Student: How can a nanobody grip a surface where greasy side chains lie among charged ones, which are costly to bury without a partner? The target is the putative septation protein SpoVG from Clostridium perfringens.

Target sequence: MNITDVRIRKISAEGKMKAIVSVTFENQFVVHDIKVIEGQNGLFIAMPSRKTPDGEFKDIAHPINTETREQIQKAILDEYEKVKNLDVQE

Starting nanobody: QVQLVESGGALVQPGGSLRLSCAASGFTDDIALTRWYRQAPGKEREWVAGINAILDDTSYEDSVKGRFTISRDDARNTVYLQMNSLKPEDTAVYYCAASEYDYYYYSGTKEYWGQGTQVTVSS

The predicted pose of the binder on its target:
């Protein structure tokens, strides 16, 4: 499954949430509201989710295996670092 | 070792306010969801409020909306429950529970619980 576009929608300098991202697959399917998070062990991605009536949060779109998760995460984090570095360069 | 410690429970008069704290330590992965529950004598434990630190979002049980506010302090690894306009029916032992982010989508995330703190609202 090919990732055909990664778009950084918003960058935040403050807090754990560093970016909001959209990813397009096969030029055919897009997932919005993926987040780049600064965790205690480095950056990772969080998939879009919904709140349940009993106070849980359930992902509405997510990879189902480690290989796919790492592929998506690498693509997003590579793009995040490019865009972040452009901001620094002005 | 993972530990959650609640504090701040007290006796207050109706209409009063309390702030509960849930201090976390020993987590090796990021805490995603922290929830407050309460249990009154003879009743089942019920969910009160939750905060998701990854999604930066909150949720509340209907009977506490507008009166209770959940928040977090990442530097202290602590979640707070500000309780205003307290009523006798809010009397309960309050528990915090926390779960780590389910990075690989394993079935069933482990949830950790504190020991509880007593809140009593009485004249």
């Amino acid at each position: 499954m090919n990732i055909t576009d990664v778009r950084i929608r918003k960058i935040s300098a403050e807090g754990k949430m560093k970016a909001i991202v959209s990813v397009t697959f096969e030029n055919q399917f897009v997932v919005h509201d993926i987040k780049v998070i600064e965790g205690q062990n480095g950056l990772f991605i969080a998939m879009p989710s919904r709140k349940t009536p009993d106070g849980e949060f359930k992902d509405i779109a997510h990879p189902i295996n480690t290989e796919t998760r790492e592929q998506i995460q690498k693509a997003i984090l590579d793009e995040y670092e490019k865009v972040k570095n452009l901001d620094v360069q002005e | 070792q993972v530990q959650l410690v609640e504090s701040g429970g007290a006796l207050v008069q109706p209409g009063g306010s309390l702030r509960l704290s849930c201090a976390a330590s020993g987590f090796t992965d990021d805490i995603a969801l922290t929830r407050w529950y309460r249990q009154a004598p003879g009743k089942e434990r019920e969910w009160v409020a939750g905060i998701n630190a990854i999604l930066d979002d909150t949720s509340y049980e209907d009977s506490v909306k507008g009166r209770f506010t959940i928040s977090r302090d990442d530097a202290r690894n602590t979640v707070y429950l500000q309780m205003n306009s307290l009523k006798p029916e809010d009397t309960a032992v309050y528990y915090c529970a926390a779960s780590e982010y389910d990075y690989y989508y394993y079935s069933g995330t482990k949830e950790y619980w504190g020991q509880g703190t007593q809140v009593t609202v009485s004249s």

Tutor: It has to suit both kinds of chemistry. All structures and binding effects here are computed predictions, not laboratory measurements. Numbering runs sequentially along each chain, without an antibody scheme.

Student: The start is our reference. Its CDR2 residue Asp57 forms a salt bridge with target Lys51 and touches target Phe57. What does Asp57→Val do?

Tutor: It is predicted to be harmful. No reliable bound arrangement emerges, perhaps because Lys51 loses its charge partner.

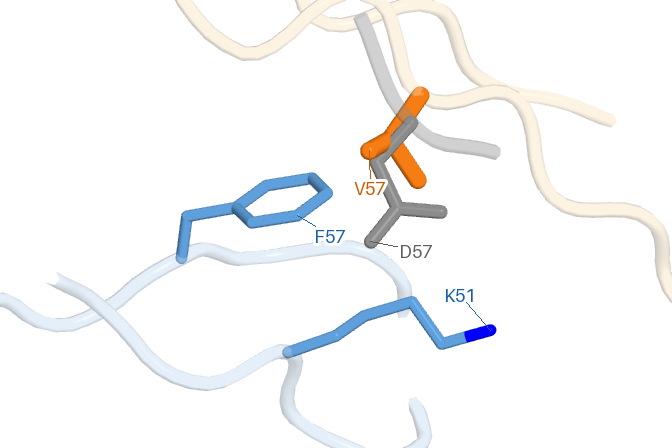
Asp57→Val beside target Lys51 and Phe57, with the old side chain gray, the new one orange and target residues blue. These views use one predicted model apiece and draw its polar contacts as dashes; the text counts only contacts that most of the models share.

Student: What about Ala53→Ser, Ile54→Leu and Tyr105→Ala together? Ala53 grazes target Lys16, Ile54 rests on target Ile37 and Phe44, and Tyr105 contacts target Asp59, His62 and Pro63, hydrogen-bonding to the aspartate.

Tutor: This variant is superior by the score and becomes the reference. Ser53 and Leu54 keep the old contacts, while Ala105 loses Pro63 and the hydrogen bond. Target Lys16 switches partners from binder Asp74 to Asp30. No single swap can take the credit.

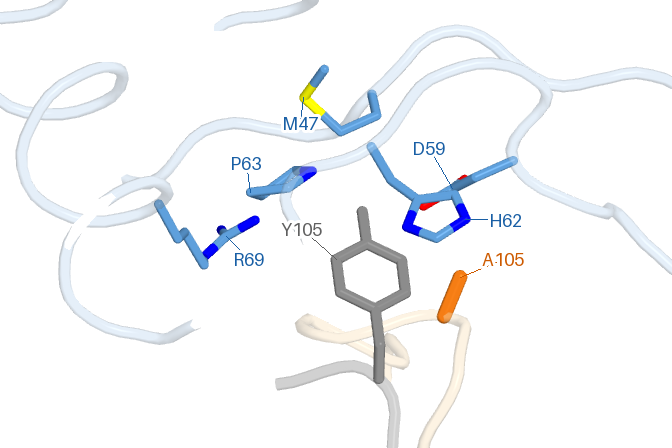
Tyr105→Ala with target Met47, Asp59, His62, Pro63 and Arg69.

Student: Ser99 in CDR3 has no consistent target contact. How does Ser99→Lys fare?

Tutor: It is predicted to be harmless but no improvement, so the reference stands. Lys99 forms a salt bridge with target Glu56, possibly offset by losses such as binder Asp30's bridge to target Lys16.

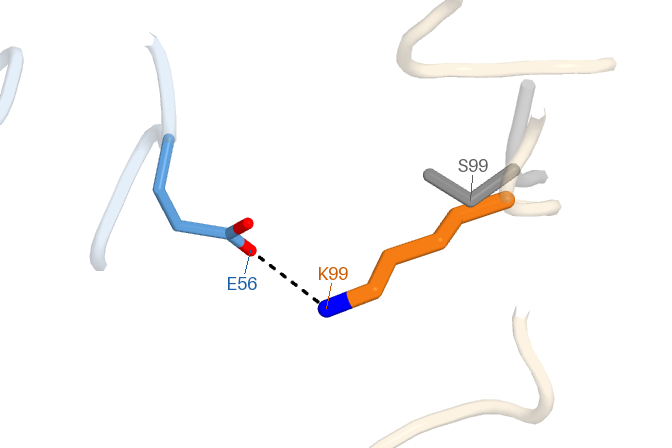
Ser99→Lys with target Glu56.

Student: Asn52 in CDR2 lies against target Phe57. And Asn52→Val?

Tutor: That variant is far inferior by the score and cannot be placed with confidence. Valine branches close to the backbone and lacks the amide, so it may disturb the loop's shape.

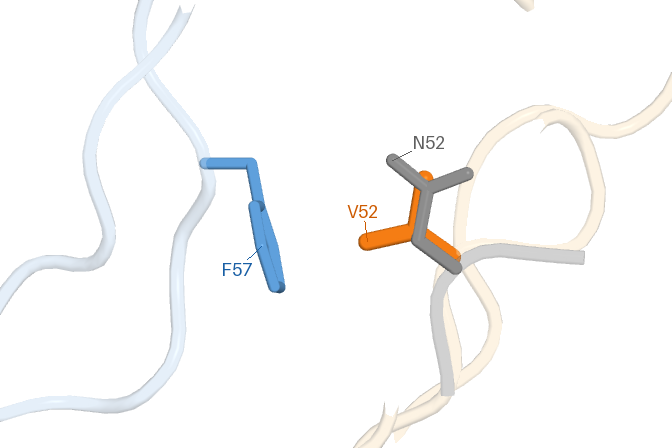
Asn52→Val beside target Phe57.

Student: Suppose Asp57→Phe, Tyr103→Gln and Tyr104→His come together. Asp57 pairs with target Lys51, Tyr103 touches target Phe44 and Arg69, and Tyr104 meets target Asn65, Thr66 and Arg69.

Tutor: The combination is predicted to be harmful. The new phenylalanine touches Lys51 without a salt bridge, Gln103 retains both neighbours, and His104 only brushes Thr66. Lost charge pairing and lost packing could both contribute.

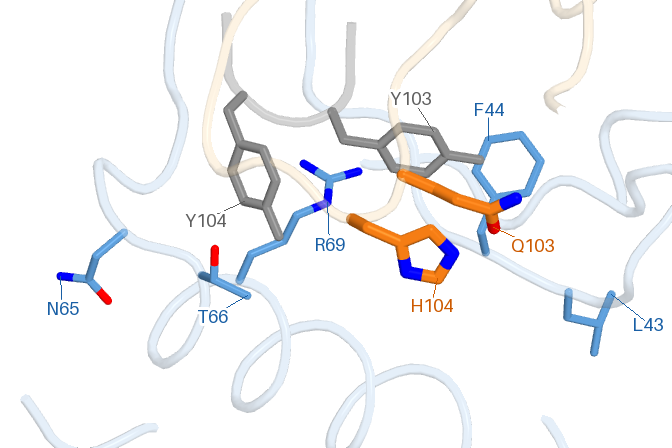
Tyr103→Gln and Tyr104→His with target Leu43, Phe44, Asn65, Thr66 and Arg69.

Student: And Asp57→Trp alone, in that spot against target Lys51 and Phe57?

Tutor: By the score, it is inferior. Tryptophan touches both but cannot form the salt bridge. Every replacement here removes the negative charge, which suggests that bulk is no substitute for it.

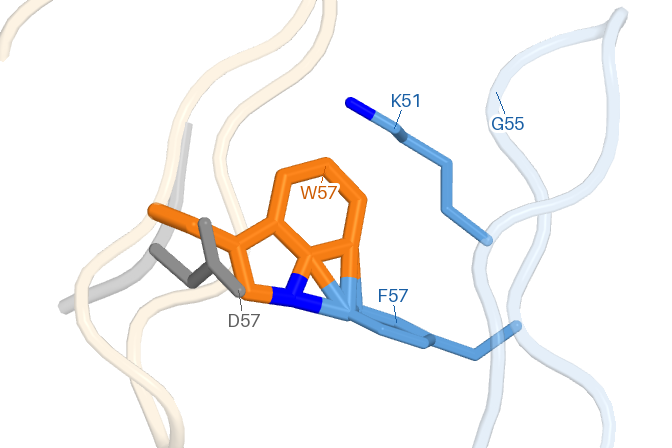
Asp57→Trp with target Lys51, Gly55 and Phe57.

Student: Back at binder Asn52, next to target Phe57, what does Asn52→Ile give?

Tutor: It is predicted to be very harmful, leaving no dependable model of the complex. As with valine, a branched, nonpolar side chain seems a poor fit.

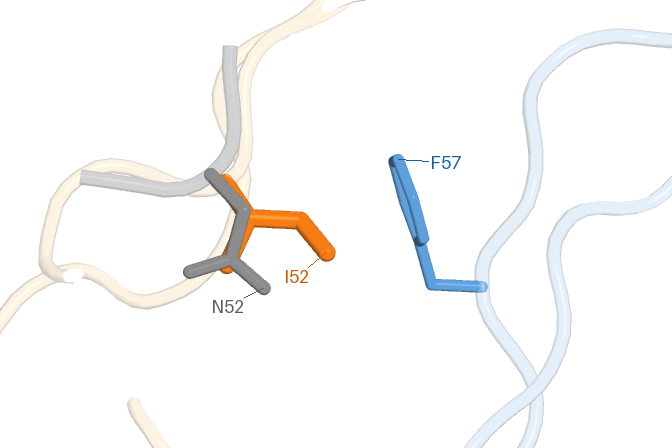
Asn52→Ile beside target Phe57.

Student: Consider Leu54→Lys, Tyr101→Asn and Tyr104→Asn. Leu54 covers target Ile37 and Phe44. Tyr101 touches target Phe44 and Ala46 and hydrogen-bonds to Asp59 and the Met47 backbone. Tyr104 lies along target Asn65, Thr66 and Arg69.

Tutor: The result is far inferior by the score, with no trustworthy placement. Making three packing residues more polar probably strips away hydrophobic contact, though their effects cannot be separated.

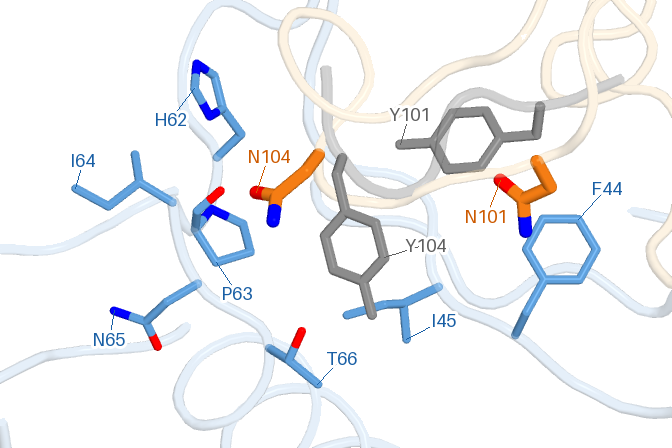
Tyr104→Asn and Tyr101→Asn with target Phe44, Ile45 and His62 through Thr66.

Student: In CDR1, Asp29 hydrogen-bonds through its backbone to target Gln40. What happens with Asp29→Gly?

Tutor: It is predicted to be slightly helpful and is carried forward. The bond survives, as it needs no side chain. Binder Asp30 now touches target Phe44, and target Lys16 returns to binder Asp74. Glycine may let the loop settle differently.

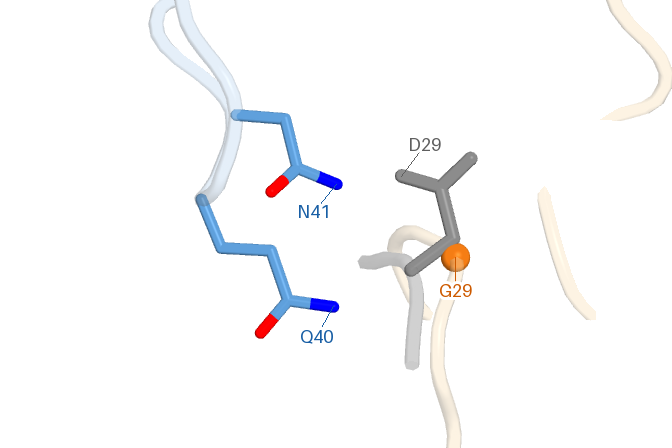
Asp29→Gly with target Gln40 and Asn41.

Student: Binder Tyr103 leans on target Phe44 and Arg69, with a backbone hydrogen bond to the latter. What of Tyr103→Gly?

Tutor: Slightly superior by the score, it becomes the reference. The ring's contacts vanish but the bond stays, and binder Tyr106 reaches target Phe57. This position probably contributes mainly through its backbone.

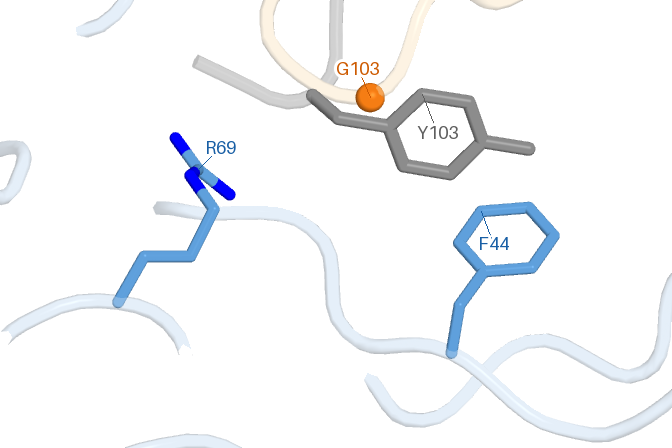
Tyr103→Gly with target Phe44 and Arg69.

Student: In this reference, binder Tyr104 touches only target Arg69. How about Tyr104→Trp?

Tutor: The swap is predicted to be helpful and is kept. Trp104 spans target Pro63, Asn65, Thr66 and Arg69. Its larger ring system likely covers more of the surface where the target's loop enters a helix.

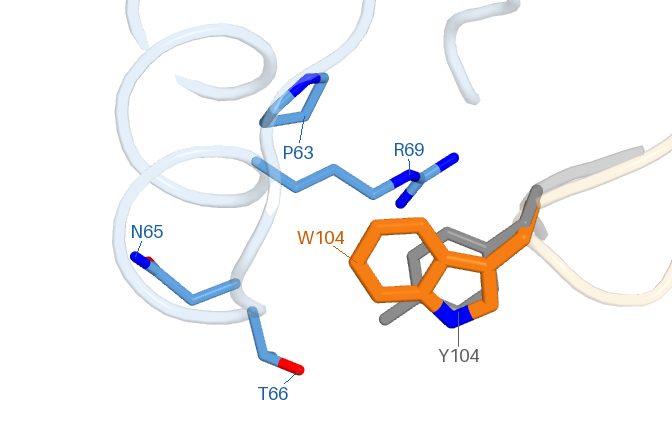
Tyr104→Trp with target Pro63, Asn65, Thr66 and Arg69.

Student: Leu55 in CDR2 contacts target Lys35 and Phe57. What does Leu55→Phe do?

Tutor: It leaves the design far inferior by the score. The ring meets target Met17 and Lys35 but not Phe57, and binder Asp57 loses its packing against target Lys51. The bulkier residue may displace the loop, though the contacts hardly explain so large a drop.

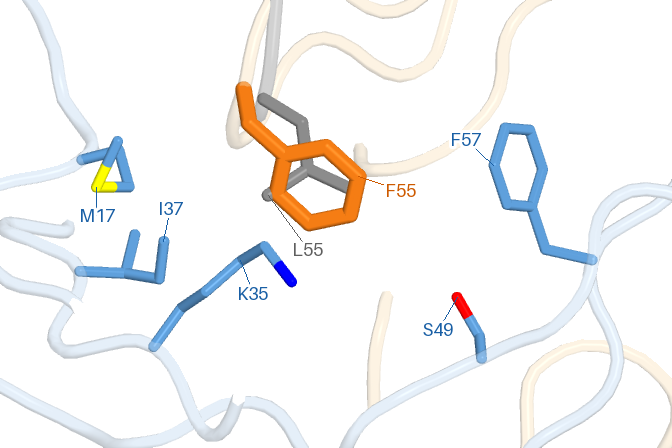
Leu55→Phe with target Met17, Lys35, Ile37, Ser49 and Phe57.

Student: Binder Thr58 makes a backbone hydrogen bond to target Lys51. And Thr58→Ser?

Tutor: The variant is about level by the score, so threonine stays. Ser58 only skims Lys51, while binder Leu54 gains contact with target Phe44. These small changes may cancel.

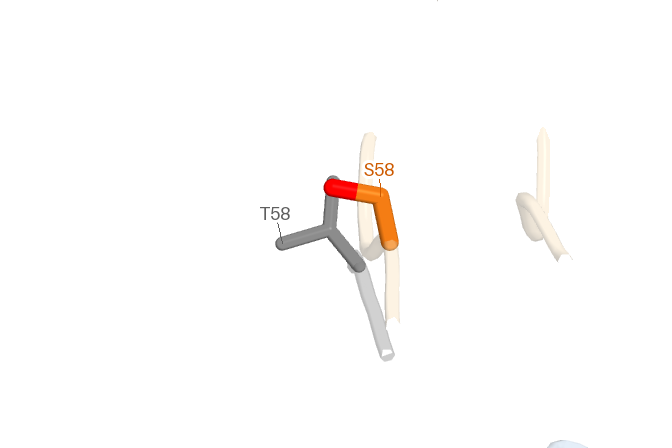
Thr58→Ser, with no target residue close enough to draw.

Student: Binder Ser99 still lacks a steady partner. What does Ser99→Lys do in the present reference?

Tutor: Here it is predicted to be helpful, and it is adopted. Lys99 again pairs with target Glu56, but now no contacts are lost elsewhere, and binder Leu54 picks up target Phe44. A salt bridge's value apparently depends on the surrounding loops.

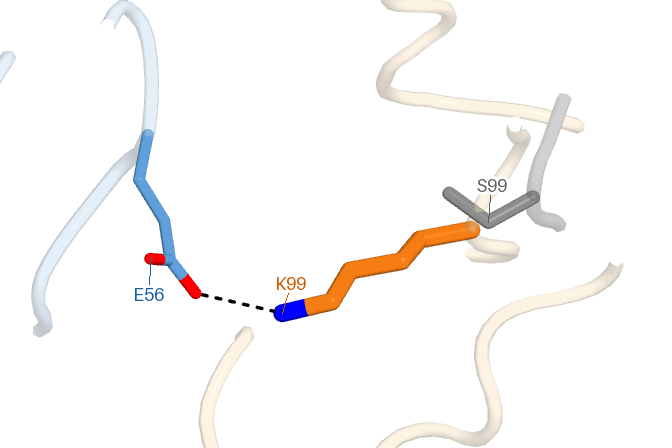
Ser99→Lys with target Glu56.

Student: Which design is best overall?

Tutor: This latest one, which is far superior to the start by the score and has a confidently modelled interface. It carries Asp29→Gly, Ala53→Ser, Ile54→Leu, Ser99→Lys, Tyr103→Gly, Tyr104→Trp and Tyr105→Ala.

Final sequence: QVQLVESGGALVQPGGSLRLSCAASGFTGDIALTRWYRQAPGKEREWVAGINSLLDDTSYEDSVKGRFTISRDDARNTVYLQMNSLKPEDTAVYYCAAKEYDGWAYSGTKEYWGQGTQVTVSS

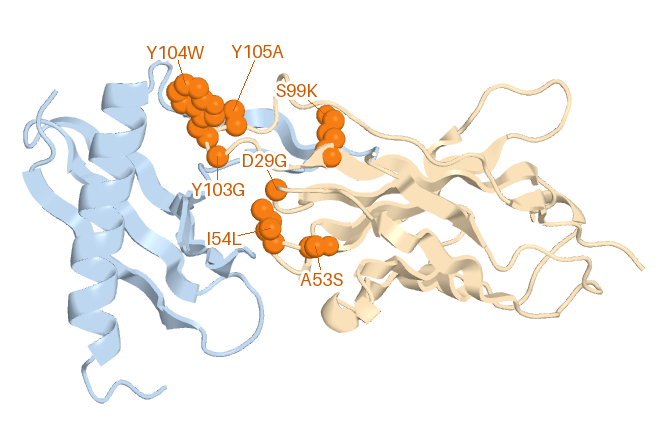
The final complex, with the target pale blue, the binder pale orange and side chains that differ from the start as orange spheres.

Student: So what does this target want from a binder?

Tutor: The predictions favor nonpolar packing flanked by matched charges. On the binder, that means a broad aromatic at 104 over target Pro63 through Arg69, an acid at 57 for target Lys51 and, in the final setting, lysine at 99 for target Glu56. Binder Leu54 and Tyr101 cover the patch around target Phe44, though neither is varied alone. Binder positions 29 and 103 bond through the backbone, so glycine suffices.

The predictions also favor keeping Asn52 and Leu55 in CDR2. They argue against valine or isoleucine at binder position 52, phenylalanine at 55, hydrophobic residues at 57, and making 54, 101 and 104 more polar together.